# Editing a minibinder against an Acidobacteriota thioesterase

The target was a thioesterase from an Acidobacteriota bacterium.

Target sequence: MLLFFRVAFIILRNLFRRRKDMLDASVLRLRVWPTDMDLNFHLNDGRYVSLTGLGRLDLMSRTRLLRRAIKRGWYPVVGGIVIRYRREIKAFEKFTLHSRIAGWDEKWFYFEHRFETNGTVAALAYSRGVMRNREGAVPARDVLALIGYNEPSPALPEIVSKFL

Starting binder: EYPMYSPAYPVLENGNLYVVTKSGKKIKIDKSKSRGIVPLEDGKYVVYKIQPFNEDLVLVITIEKDKDGNILSKINLYLPAEEFYKN

This is the structural model for those sequences.
């Protein structure tokens, strides 16, 4: 399935959904399409990476951050990803991608992504991102202010603060 | 319950690449080599591979194995190329 159609679906769906709390998990119900599957080789690392991007998009879109950021000329940039694999997700297999904001520091937002199939964890990933504009990185405080969030960051998982 | 840092895992700190062990020990990896082996405690080891992912990201693959060669974990770390090569 083309990434464009998945992106469009997420944006359209969130126009009609009620706003969710920033820290609530995003859940995407997905399926592995066989036309993109590599049958005899390593897992397609680009697929997992692109799927974490969909999770971050859902989080930004459902809080209306995406619309407000576009109006200001802000764009998201990925600053690193770590993925631990437990098992393959096979062709035609349904899975869920659970994404949440794990926390932030002065610059970065950190995300947890959990790939689940049949009630078990197939992979766990952490990613970080920053909003940028013409002048550089937008401080996390300004991003939070844009959506009216005033609570301090949750405690960051230790591995997130250490690997990035 | 499969936390990211329970096994040995790769990190980039101050331009240096390390494998961090379960006990918290940091073992430096030679970033100039595209692959290698890092011995750990109890006969365990990490096989690592470093390769480009795209123009913006470098991929570090680590596979932790026990003394018998059984795979205990596989971790992919995607890092900005400018941070990976900056030192």
């Amino acid at each position: 399935m083309l990434l464009f159609f998945r992106v469009a679906f997420i944006i359209l769906r969130n126009l009609f959904r009620r706003r969710k709390d920033m820290l609530d998990a995003s859940v995407l119900r997905l399926r592995v399409w066989p036309t993109d599957m590599d049958l005899n080789f390593h897992l397609n690392d680009g697929r997992y990476v692109s799927l974490t991007g969909l999770g971050r998009l859902d989080l930004m879109s459902r809080t209306r951050l995406l619309r407000r950021a576009i109006k200001r000329g802000w764009y998201p940039v990925v600053g690193g990803i770590v993925i631990r694999y437990r098992r393959e997700i096979k062709a035609f297999e349904k899975f869920t991608l659970h994404s949440r904001i794990a926390g932030w520091d002065e610059k970065w937002f950190y995300f947890e992504h959990r790939f689940e199939t049949n009630g078990t964890v197939a992979a766990l990933a952490y990613s970080r991102g920053v909003m940028r504009n013409r002048e550089g990185a937008v401080p996390a405080r300004d991003v939070l202010a844009l959506i009216g969030y005033n609570e301090p960051s949750p405690a960051l998982p230790e591995i997130v603060s250490k690997f990035l | 319950e499969y936390p990211m840092y329970s096994p040995a895992y790769p990190v980039l700190e101050n331009g240096n690449l390390y494998v961090v062990t379960k006990s918290g020990k940091k073992i430096k990896i030679d970033k100039s080599k595209s692959r290698g082996i890092v011995p750990l405690e109890d006969g365990k080891y990490v096989v690592y591979k470093i390769q480009p992912f795209n123009e913006d990201l470098v991929l570090v693959i680590t596979i932790e194995k026990d003394k018998d060669g059984n795979i205990l974990s596989k971790i992919n770390l995607y890092l900005p190329a400018e941070e990976f090569y900056k030192n």

All structures and binding outcomes here came from computation, not from experiments.

## The pairing strand and its surroundings

The first mutant combined Tyr2→Lys and Tyr78→Phe in the binder, and its predicted affinity was lower. Tyr2 had rested against target Arg86, whereas lysine found no lasting partner. Phe78 kept the tyrosine's contacts with target Val49, Ile81 and Ile83, including a backbone hydrogen bond to Ile81. The lost loop contact was a plausible cause, though neither edit was tested alone. The starting design remained the reference, the best design so far.

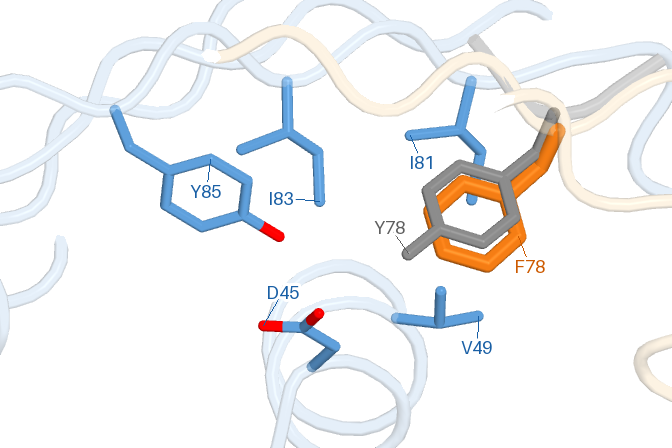
Tyr78→Phe near target Val49, Ile81 and Ile83, with the old side chain in gray, the new one in orange and target residues in blue. Throughout, dashed lines are the polar contacts of just the one model drawn; the text follows the consensus of the predictions, so the two can differ.

Tyr78→Leu alone was predicted to destabilize the complex greatly. Leucine held on to target Ile81 and its backbone hydrogen bond, but lost target Val49 and Ile83, and the binder shifted. In this setting, the smaller side chain apparently could not span the hydrophobic patch that the ring had covered.

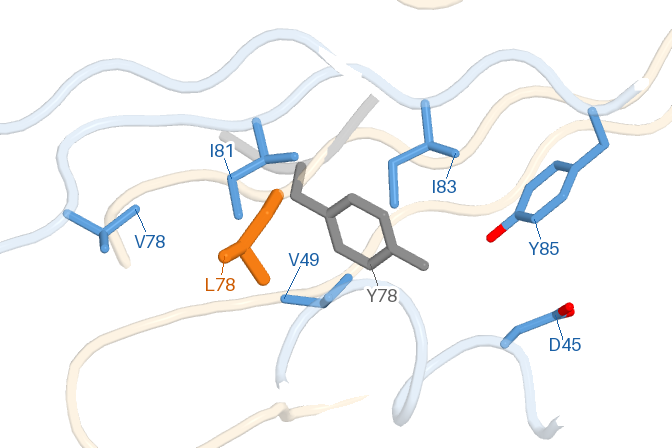
Tyr78→Leu among target Val49, Val78, Ile81 and Ile83.

Ser73→Asp left computed binding about the same. Serine, on the same binder strand, had only grazed target Arg84, while aspartate lay against it and formed a salt bridge. The cost of taking water away from both charges may have offset their attraction. The edit was not kept.

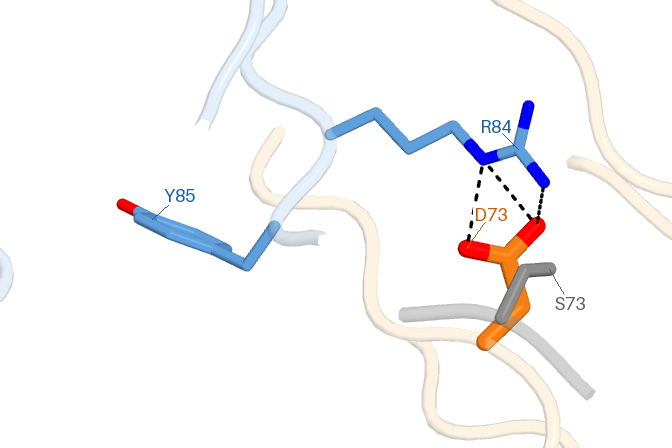
Ser73→Asp beside target Arg84 and Tyr85.

Together, Leu72→Phe and Leu79→Asp were computed to be highly unfavorable. Leu72 had brushed target Arg84, and Leu79 had made no steady contact, yet the mutant could not be placed reliably on the target. Aspartate is a poor strand former and phenylalanine needs extra room, so either might have disturbed the strand.

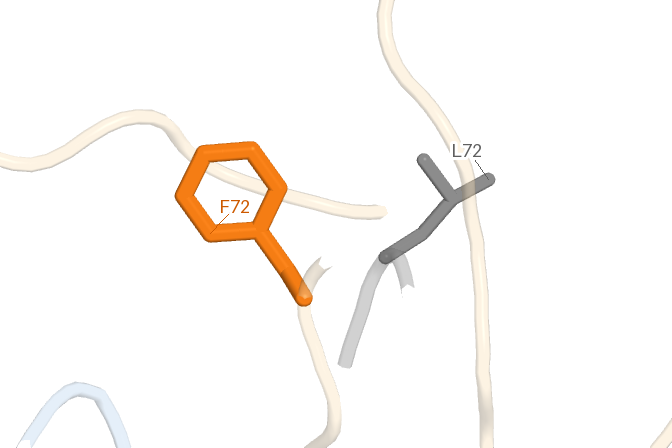
Leu72→Phe, with the mutant overlaid on the reference pose and no target residue near enough to draw.

With Leu79→Ala, computed binding went up, and this mutant became the reference. Neither side chain engaged the target steadily. Elsewhere, binder Tyr2 gained target Val121 and binder Met4 gained target Phe163, while binder Leu77, Pro80 and Glu83 loosened their hold on target Val82, Gly79 and Arg128, respectively. A smaller side chain may have let the binder settle differently, but the contacts did not clearly explain the gain.

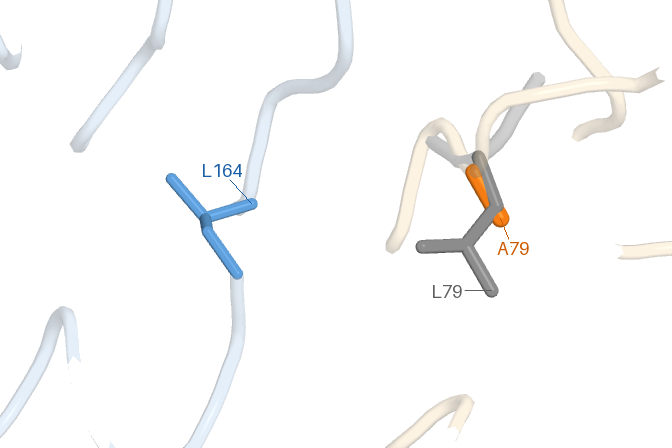
Leu79→Ala near target Leu164.

Leu77→Phe was predicted to impair binding. Leucine had made glancing contact with target Ile81, Val82 and Phe163, and the ring added only an equally faint touch on target Leu164. Meanwhile, binder Tyr2 lost a hydrogen bond to target Arg84 and its contact with target Val121. The added bulk seemed to unsettle that loop without providing firm packing.

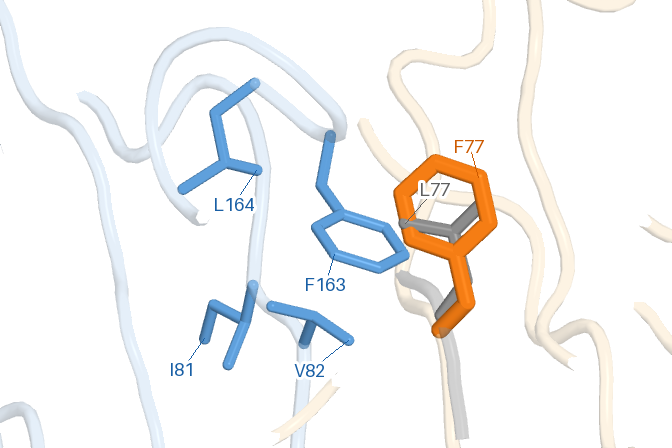
Leu77→Phe with target Ile81, Val82, Phe163 and Leu164.

Asn76→Ser was predicted to stabilize the complex, and it joined Ala79 in the reference. Like asparagine, serine paired its backbone with target Ile83 and both touched and hydrogen-bonded to target Tyr85. A few contacts elsewhere disappeared, including that of binder Tyr78 with target Ile83. Perhaps the shorter polar side chain made the same bond with less strain, although the contacts alone gave no reason.

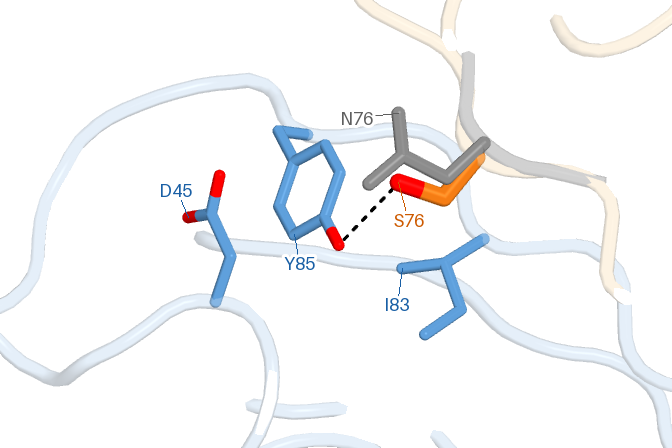
Asn76→Ser next to target Asp45, Ile83 and Tyr85.

## The wider sheet and the N-terminal loop

Leu57→Tyr sent computed binding sharply down. On its own binder strand, leucine had skimmed target Val78, Gly79 and Gly80. Tyrosine pressed against target Val78 and hydrogen-bonded to its backbone, and other contacts appeared too. However, binder Pro3 lost its backbone hydrogen bond to target Arg84, and binder Met4 lost target Arg84 and Ile159. The ring may have been accommodated at the expense of the overall fit.

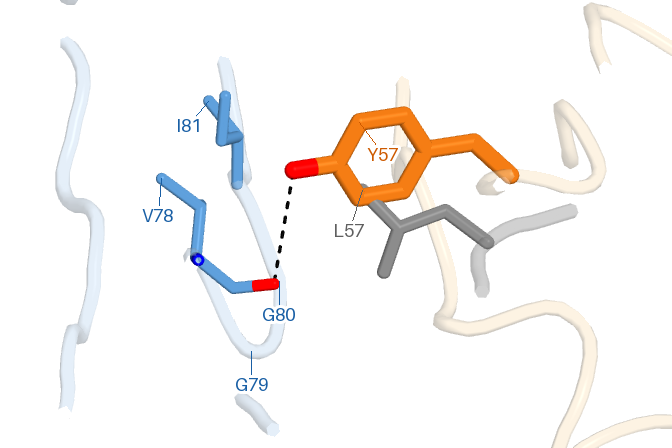
Leu57→Tyr alongside target Val78, Gly79, Gly80 and Ile81.

For Pro3→Trp with Phe53→Leu, predicted affinity was much lower. In the binder's loop, tryptophan traded proline's backbone hydrogen bond to target Arg84 for packing against target Arg84, Leu124 and Ile159, while its neighbors Met4 and Tyr5 lost contacts there. In the sheet, Leu53 failed to reach target Val49 as phenylalanine had. Either loop crowding or the lost hydrophobic contact could have been responsible.

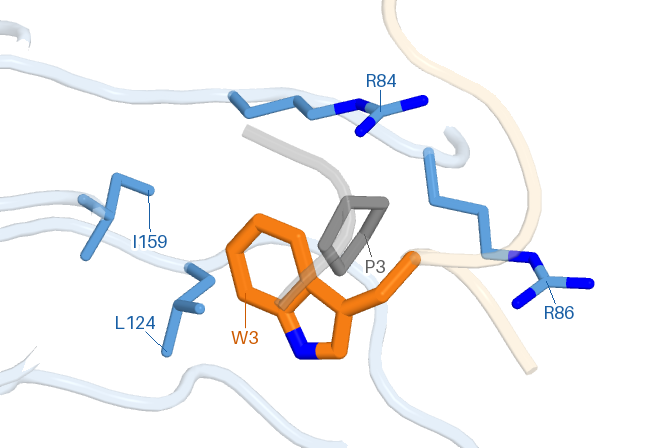
Pro3→Trp among target Arg84, Arg86, Leu124 and Ile159.

Leu12→Ala, in the binder's first strand, was computed to be unfavorable. Neither residue had a persistent target partner, so the contacts offered no explanation. Leucine may have supported the binder's own fold.

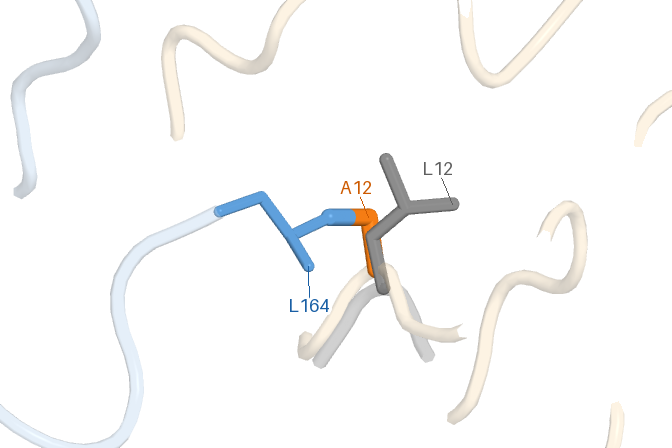
Leu12→Ala in the vicinity of target Leu164.

## Around target Val49, Val78 and Ile81

Combining Leu57→Tyr with Tyr78→Leu was predicted to improve binding, and both edits entered the reference. Tyr57 again met target Val78 and hydrogen-bonded to its backbone. This time Leu78 retained target Val49 as well as Ile81. The binder shifted, bringing its Phe53, Ile61 and Pro80 against target Gly46, Asp45 and Gly79, respectively, while its Met4 and Tyr5 lost contacts.

Each edit had been strongly unfavorable alone, although Leu78 had been tried before Ala79 and Ser76 were present. A reasonable inference was that tyrosines at both 57 and 78 were too bulky for a good fit, and that moving the ring from one position to the other allowed a new seating.

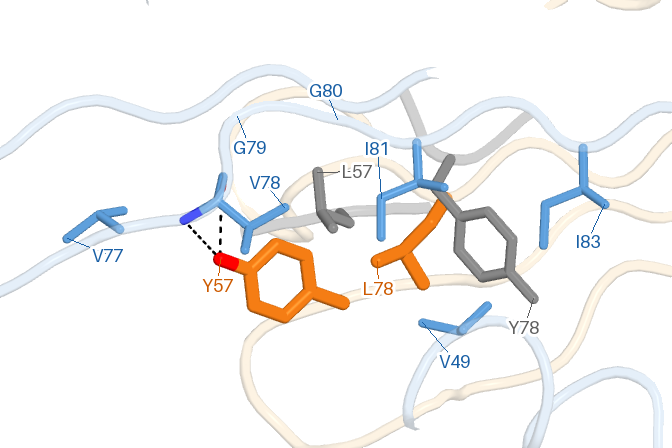
Leu57→Tyr and Tyr78→Leu with target Val49, Val78, Gly79 and Ile81.

Leu78→Glu lowered predicted affinity by a wide margin. Glutamate kept the backbone bond and contact with target Ile81 but lost target Val49. Binder Tyr57 and Pro80 also stopped packing against target Val78 and Gly79. A carboxylate was probably costly to bury in this nonpolar patch.

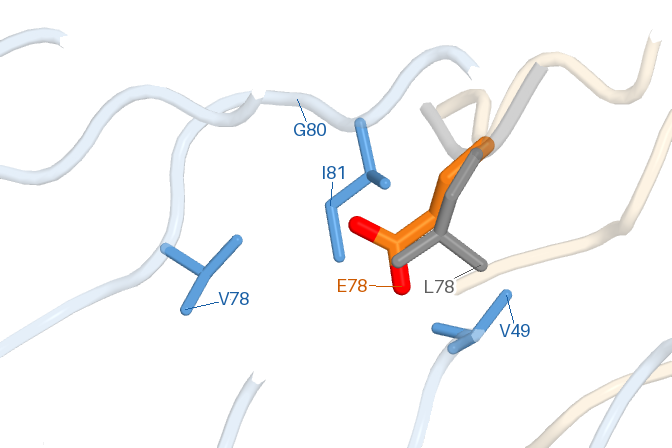
Leu78→Glu near target Val49, Val78, Gly80 and Ile81.

Ser76→Pro was predicted to destabilize the complex severely. Serine had hydrogen-bonded to target Ile83 and Tyr85, whereas the proline mutant had no dependable binding arrangement. Proline lacks both a backbone NH and a polar side chain, so it likely broke the strand pairing and removed the bond to target Tyr85.

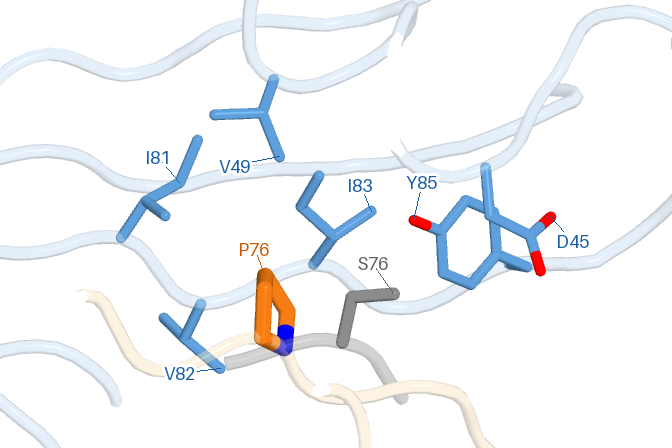
Ser76→Pro beside target Asp45, Ile83 and Tyr85.

Computed binding fell steeply with Tyr57→Arg plus Glu83→Asp. Arginine preserved the hydrogen bond to the backbone of target Val78, but not the ring's packing. In the binder's helix, the shorter Asp83 gave up a faint contact with target Arg128. Binder Pro7 and Pro80 lost contacts too, although binder Met4 regained some. The hydrogen bond alone may have been insufficient at 57, but the two effects could not be separated.

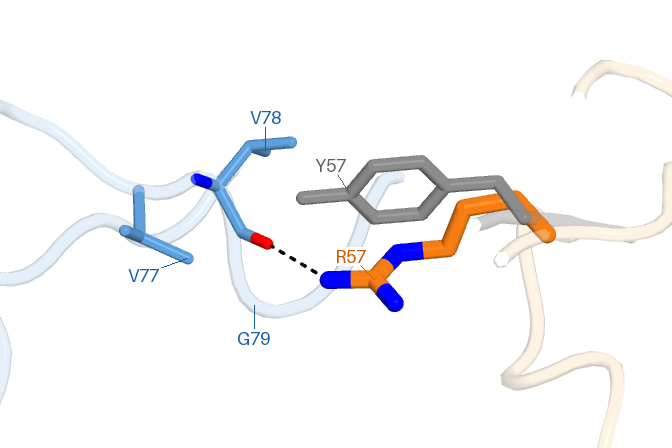
Tyr57→Arg next to target Val77, Val78 and Gly79.

Leu78→Lys was computed to be strongly unfavorable. Like glutamate, lysine kept target Ile81, lost target Val49 and loosened the packing of binder Tyr57 and Pro80. The same losses with opposite charges suggested that this site needed a nonpolar side chain.

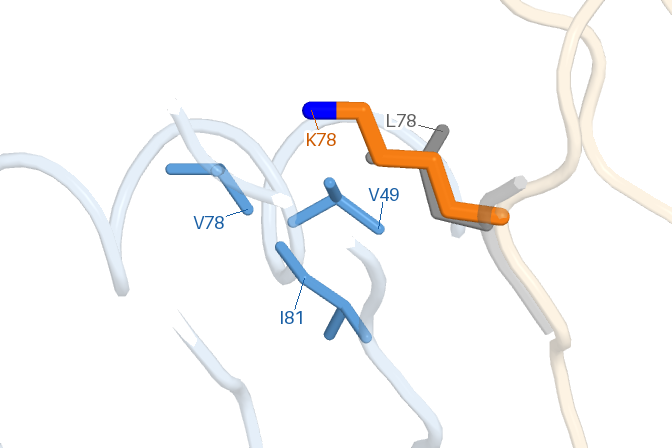
Leu78→Lys with target Val49, Val78 and Ile81.

Phe53→Asn with Leu59→Phe was predicted to impair binding greatly. Phe53 had covered Gly46 and Val49 on the target's helix, which binder Leu59 touched only lightly. The mutant's position on the target was too uncertain to assign contacts. A ring at 59 apparently could not replace the one at 53, and it may have caused crowding of its own.

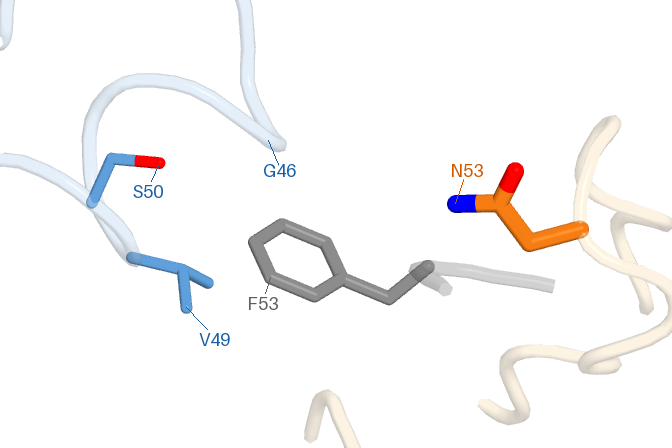
Phe53→Asn near target Gly46, Val49 and Ser50, with the mutant overlaid on the reference pose.

## The interface as a whole

The best design carried Leu57→Tyr, Asn76→Ser, Tyr78→Leu and Leu79→Ala. Its predicted binding was far better than that of the starting design, and its interface was modelled with confidence.

Final binder: EYPMYSPAYPVLENGNLYVVTKSGKKIKIDKSKSRGIVPLEDGKYVVYKIQPFNEDYVLVITIEKDKDGNILSKISLLAPAEEFYKN

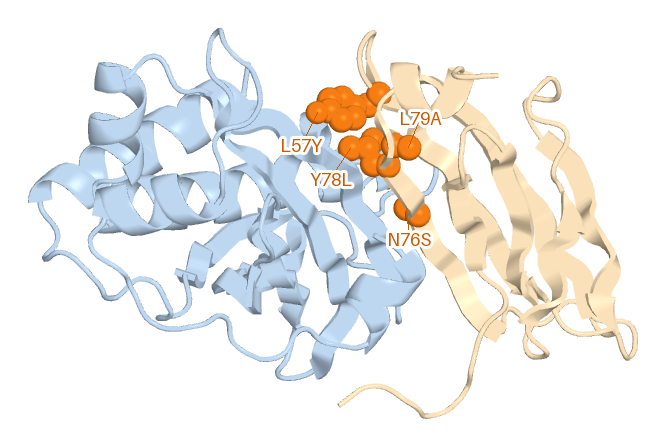
The final complex, with the target in pale blue, the binder in pale orange and side chains that differ from the start as orange spheres.

The predictions favored a binder strand paired with the target's, with the backbones of binder Lys74, Ser76 and Leu78 bonded to target Tyr85, Ile83 and Ile81. Position 76 did best with a small polar side chain that could hydrogen-bond to target Tyr85. Nearby, binder Lys74 formed a salt bridge with target Asp45.

Beside that strand, the predictions favored hydrophobic side chains of matched size: binder Phe53 over target Gly46 and Val49, binder Leu78 against target Val49 and Ile81, and binder Tyr57 offering both a ring and a hydrogen bond to target Val78. Tyr57 and Leu78 were favorable only as a pair. Away from steady contact, alanine was preferred at binder position 79 and leucine at 12.

An extra salt bridge from binder position 73 brought no computed benefit. The predictions argued against charge at 78, proline at 76 and phenylalanine at 77, and, less certainly because those edits came paired with others, against removing the rings at 53 and 57.